# Minibinder substitutions against a Mogibacterium DUF6382 protein

The site on this target, a DUF6382 domain-containing protein from Mogibacterium, mixes tyrosine rings and aliphatic side chains with charged and polar groups. A binder has to cover the nonpolar surface while leaving those groups a partner or access to water.

Target sequence: MEERLSRRIVGHSIPEYMIEILIQDYAGTFLRMVVSRNAGVYDLSYEQNGYRRCMAQRLPSPEKFRLLELLYDINEENENHLIPAERYMLEPELIYWKDHRIGRKTVRLLFYPDVKGEPFLRKWLILIEKILNPGVPEEKGLLEQMRYLLQKSNDPEKLRDLIQAARIRCEGSAEE

Starting binder sequence: SVEKDKEEARILIEYADEMPDELTEDEIERFQKRQRIFSKIPELRDEAMILKRLLDEVVEERQ

All structures and binding effects described here are computed, and none is measured. Substitutions are always in the binder, and target residues are identified as such.

Variant 1. Glu8Ile is predicted to strengthen binding greatly over the starting design. In helix 1, the glutamate lies against target Tyr26 and His81 and hydrogen-bonds to the histidine. Isoleucine keeps only the tyrosine contact, while binder Lys4 gains a hydrogen bond to target His81 and binder Arg34 loses one. A nonpolar side chain probably suits the tyrosine ring better than a carboxylate does. The substitution is carried forward.

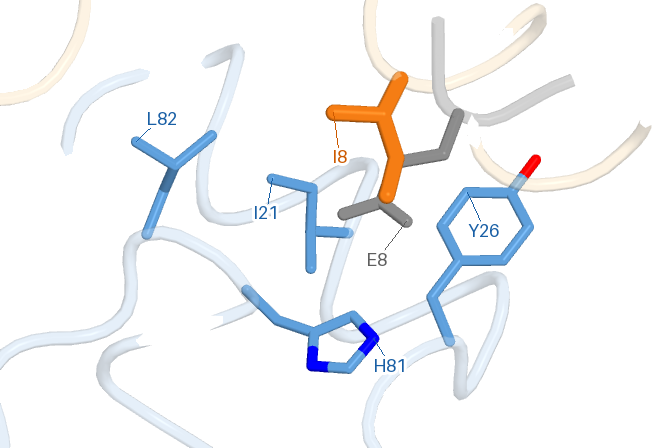
Glu8Ile with target Ile21, Tyr26, His81 and Leu82, showing the old side chain in gray, the new one in orange and target residues in blue. In every panel, a dashed line is a polar contact in that particular model; the text goes by what most predictions agree on, which may be fewer bonds.

Variant 2. Arg30Lys is expected to reduce affinity sharply relative to the best design so far. From helix 2, arginine forms salt bridges with target Glu79 and Glu86 and rests on target Pro84. Lysine keeps the charge but only grazes the target, suggesting that the reach and broad guanidinium group of arginine matter.

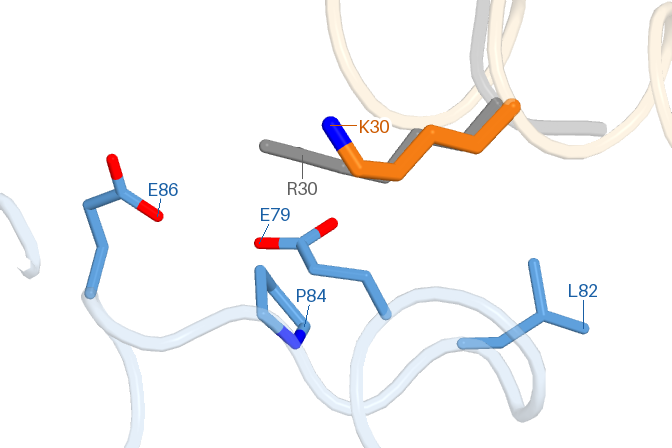
Arg30Lys with target Glu79, Leu82, Pro84 and Glu86.

Variant 3. With Arg34Leu, the modelled interface deteriorates markedly. This helix 2 arginine only brushes target Asn80 and Leu82, whereas leucine settles against the latter. Elsewhere, binder Lys4 loses its hydrogen bond to target His81 and binder Asp5 gains one to target Tyr26. These shifts do not clearly explain so large a loss.

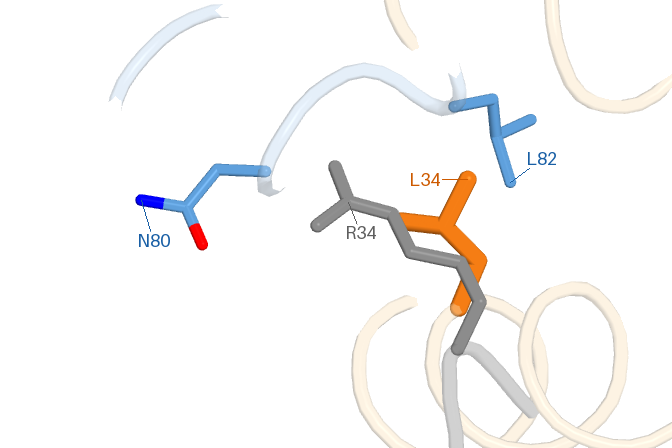
Arg34Leu beside target Asn80 and Leu82.

Variant 4. Tyr15His is computed to be unfavorable. The helix 1 tyrosine covers target Pro15, Glu16 and Tyr17. Histidine gives up the proline contact and adds a hydrogen bond to target Glu20, while binder Glu27 loses its hold on target Tyr17. The new bond apparently cannot offset the disturbed packing.

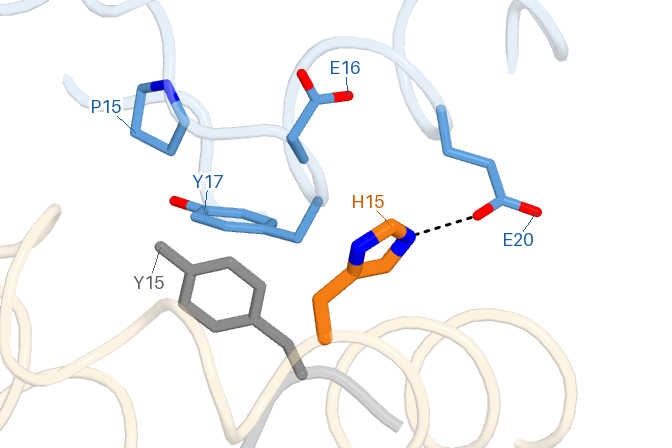
Tyr15His with target Pro15, Glu16, Tyr17 and Glu20.

Variant 5. Lys4Asn + Ile37Lys is predicted to be beneficial. In helix 1, Asn4 stays against target Tyr26 but lacks the lysine's hydrogen bonds to that residue's backbone and to target His81. Position 37, in helix 2, has no stable target contact before or after. Binder Glu7 and Leu12 gain contacts with target Tyr26 and Tyr17, respectively. Neither substitution can be credited alone, and both are carried forward.

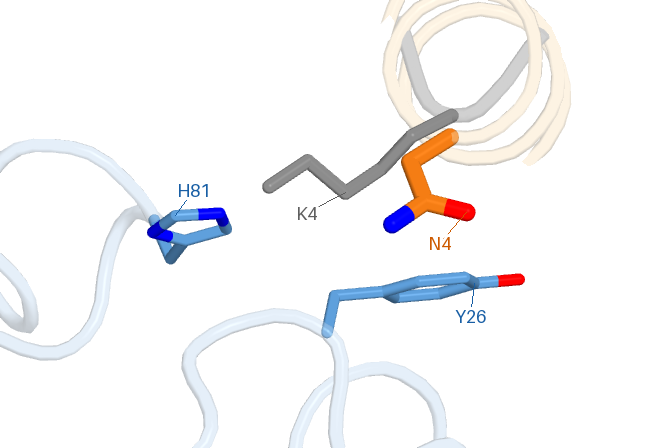
Lys4Asn near target Tyr26 and His81.

Variant 6. Glu7Gly is expected to enhance affinity. Glutamate at this helix 1 position leans on target Tyr26, which glycine hardly reaches. Lost contact does not itself explain a gain, but removing the side chain may let the helix sit more comfortably against the ring. Gly7 joins the best design so far.

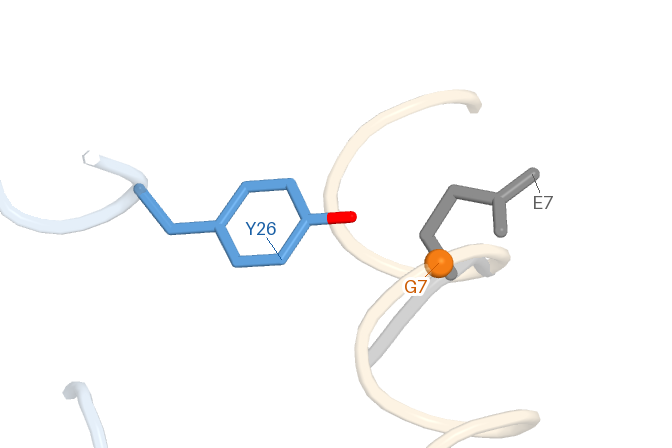
Glu7Gly beside target Tyr26.

Variant 7. Tyr15Trp is predicted to weaken binding greatly. Tryptophan meets target Glu16 and Tyr17 just as tyrosine does, so the contacts leave the result unexplained. The larger indole may fit this surface less well.

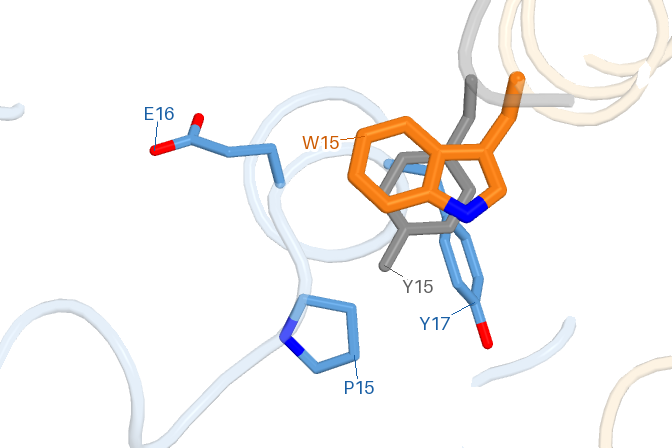
Tyr15Trp with target Pro15, Glu16 and Tyr17.

Variant 8. Glu27Trp is predicted to be deleterious. The helix 2 glutamate lies against target Tyr17, hydrogen-bonds to it and forms a salt bridge with target Arg87. Tryptophan merely skims the tyrosine, and the loss of both polar interactions is the likely cost.

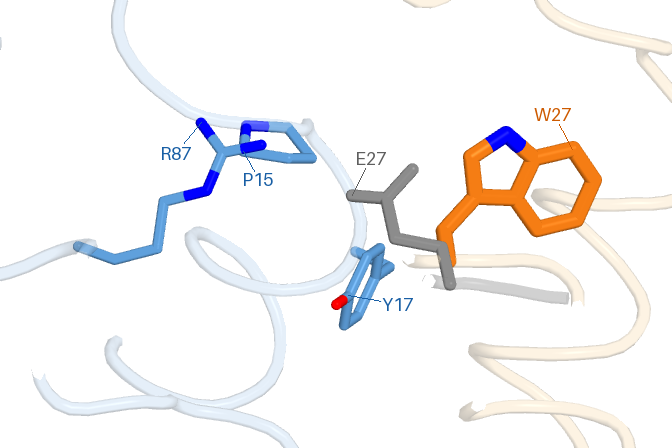
Glu27Trp with target Pro15, Tyr17 and Arg87.

Variant 9. Gly7Leu is computed to be strongly unfavorable. Leucine restores packing against target Tyr26, but binder Glu14 now sits close to target Glu20. Added bulk may shift helix 1 and bring these like charges together.

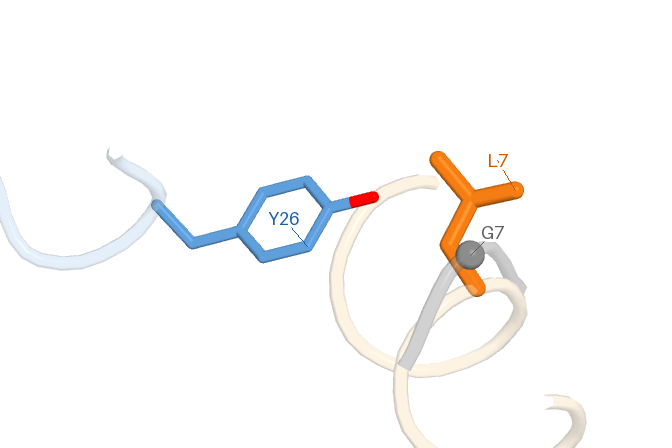
Gly7Leu beside target Tyr26.

Variant 10. Asn4Tyr + Arg34Phe is expected to reduce affinity. Tyr4 keeps the contact with target Tyr26. In the best design so far, Arg34 hydrogen-bonds to the backbone of target Asn80, and phenylalanine trades that bond for packing against target Asn80 and Leu82. Either substitution, or both, could be responsible.

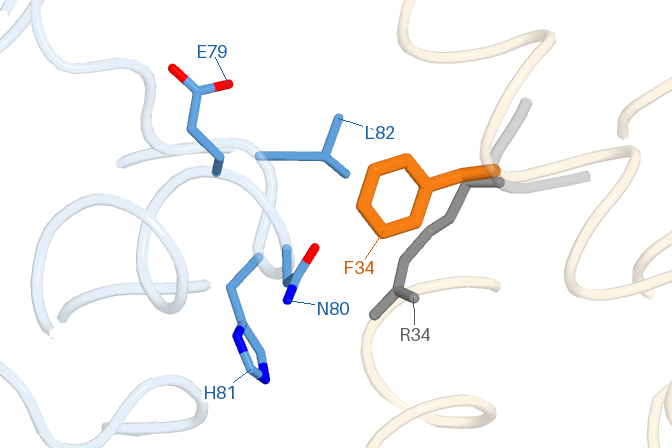
Arg34Phe with target Glu79, Asn80, His81 and Leu82.

Variant 11. With Leu12Phe, the modelled interface deteriorates severely. The helix 1 leucine touches target Leu82, and phenylalanine reaches target Tyr17 as well. Although other packing is gained, binder Glu27 loses both its hydrogen bond and its packing with that tyrosine. The larger ring may crowd out a more useful interaction.

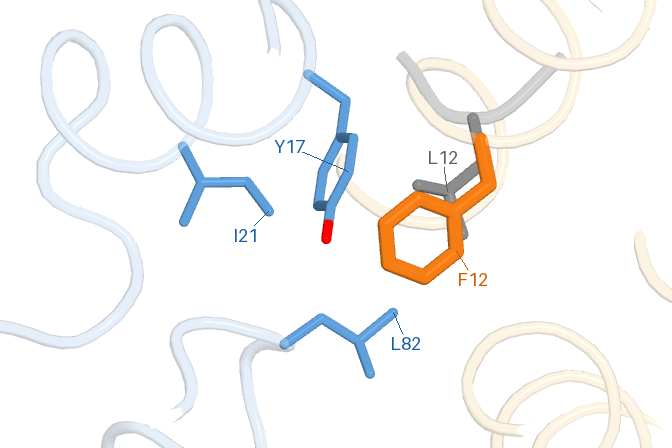
Leu12Phe with target Tyr17, Ile21 and Leu82.

Variant 12. Arg30Phe is predicted to be highly deleterious. Both side chains rest on target Pro84, and the arginine shows no steady salt bridge in the best design so far, so direct contacts offer little explanation. Phenylalanine does remove a guanidinium group near acidic target residues, which may matter even without a fixed pairing.

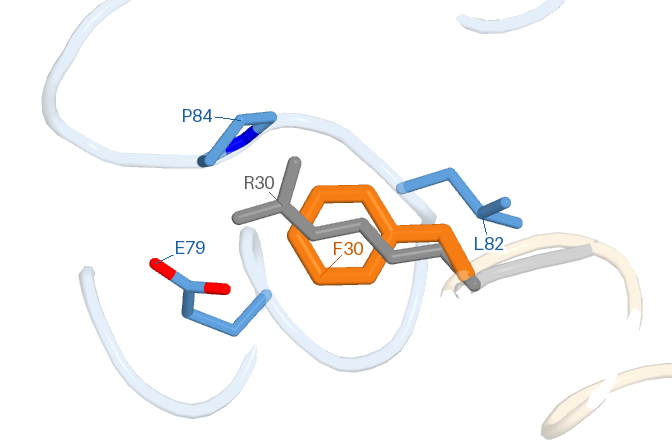
Arg30Phe with target Glu79, Leu82 and Pro84.

Variant 13. Gly7Ser + Tyr15Ser is predicted to weaken binding substantially. Ser7 makes fuller contact with target Tyr26, while Ser15 leaves target Glu16 and scarcely meets target Tyr17. Binder Met19 and Leu23 pick up contacts with those two residues, but binder Glu27 loses its hydrogen bond to target Tyr17. Loss of the aromatic ring is a plausible cause, though the substitutions are not tested separately.

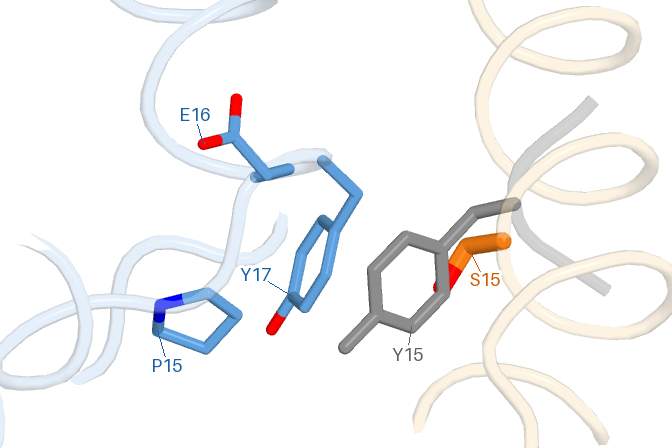
Tyr15Ser with target Pro15, Glu16 and Tyr17.

Variant 14. Gly7Pro is computed to be very unfavorable. Proline adds packing against target Tyr26, with no other change in contacts. It lacks the backbone NH needed for helical hydrogen bonding, so it may distort helix 1 as well as crowd the ring.

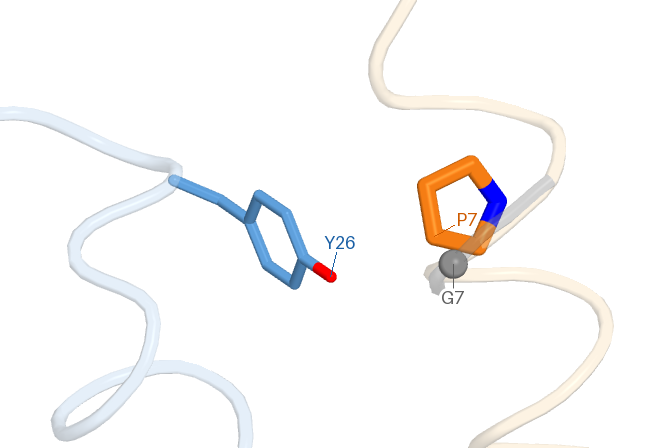
Gly7Pro beside target Tyr26.

Variant 15. Tyr15Leu is expected to reduce affinity greatly. Tyrosine lies across target Glu16 and Tyr17, but with leucine the binder cannot be placed reliably, so its new contacts are unknown. A branched aliphatic group appears to be a poor replacement for the flat phenol ring.

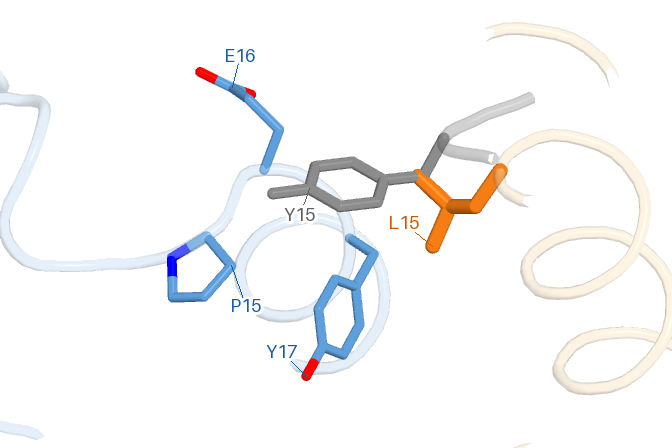
Tyr15Leu with target Pro15, Glu16 and Tyr17.

Variant 16. Arg34Met is predicted to be roughly neutral. Methionine exchanges the hydrogen bond to the backbone of target Asn80 for packing against target Leu82, and binder Leu12 gains contact with target Tyr17. Leucine at position 34 also reached target Leu82 yet fared poorly in an earlier background, so a long, flexible chain may be what counts. Arg34 is retained.

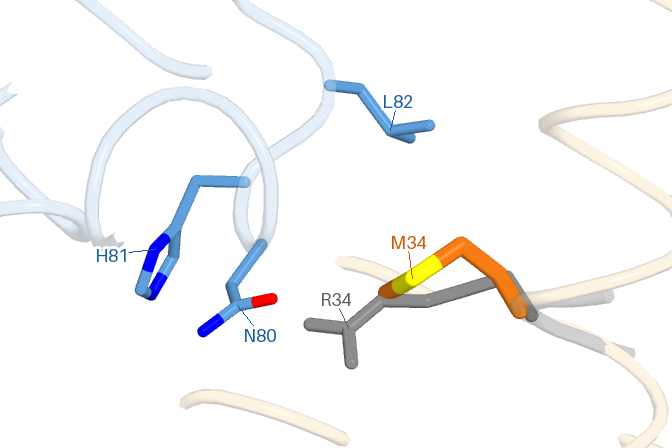
Arg34Met with target Asn80, His81 and Leu82.

Variant 17. With Arg34Gly, the modelled interface deteriorates greatly. The hydrogen bond to the backbone of target Asn80 disappears, and no lasting contact replaces it. Glycine may also loosen helix 2.

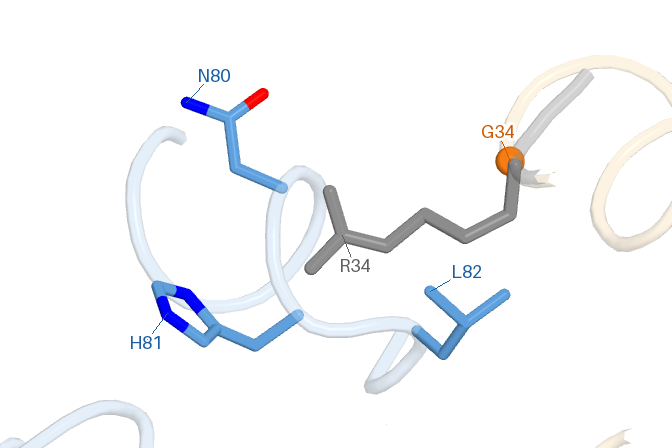
Arg34Gly with target Asn80, His81 and Leu82.

The best design overall is variant 6, which carries Lys4Asn + Glu7Gly + Glu8Ile + Ile37Lys and is predicted to bind far more strongly than the starting design. Its interface is modelled with confidence.

Final binder sequence: SVENDKGIARILIEYADEMPDELTEDEIERFQKRQRKFSKIPELRDEAMILKRLLDEVVEERQ

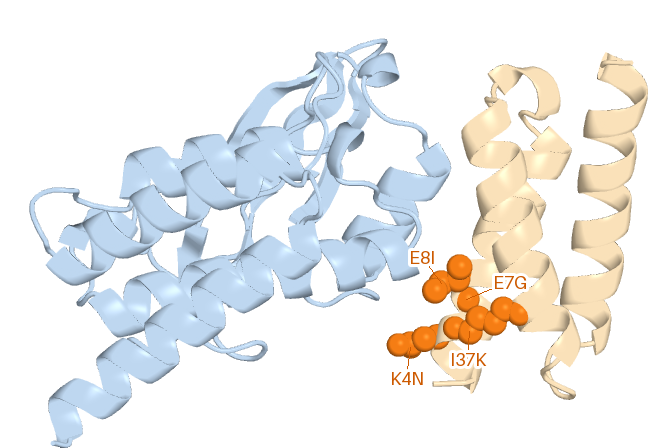
The final complex, with the target in pale blue, the binder in pale orange and side chains that differ from the start as orange spheres.

The predictions favor a binder that covers target Tyr17 and Tyr26 with closely fitted side chains. At target Tyr26, they favor nonpolar Ile8 and glycine at position 7, where glutamate, leucine and proline all fare worse. Asn4 also touches this ring, though its benefit is seen only together with Lys37. Around target Tyr17, the interface rests on binder Ile11, Tyr15, Glu27 and Phe31, with Ile11 also reaching target Glu20 and Ile21. Tyrosine is preferred at position 15 over histidine, tryptophan and leucine, and position 27 is best served by a carboxylate that pairs with target Tyr17 and Arg87.

Along the target stretch from Asn80 to Pro84, the predictions favor leucine at binder position 12, arginine at 30 and a long, flexible arginine or methionine at 34. They argue against larger aromatic rings at positions 12 and 27, lysine or phenylalanine at 30, and leucine or glycine at 34. Extra packing alone is a poor guide here, since several variants add contacts and still lose predicted affinity.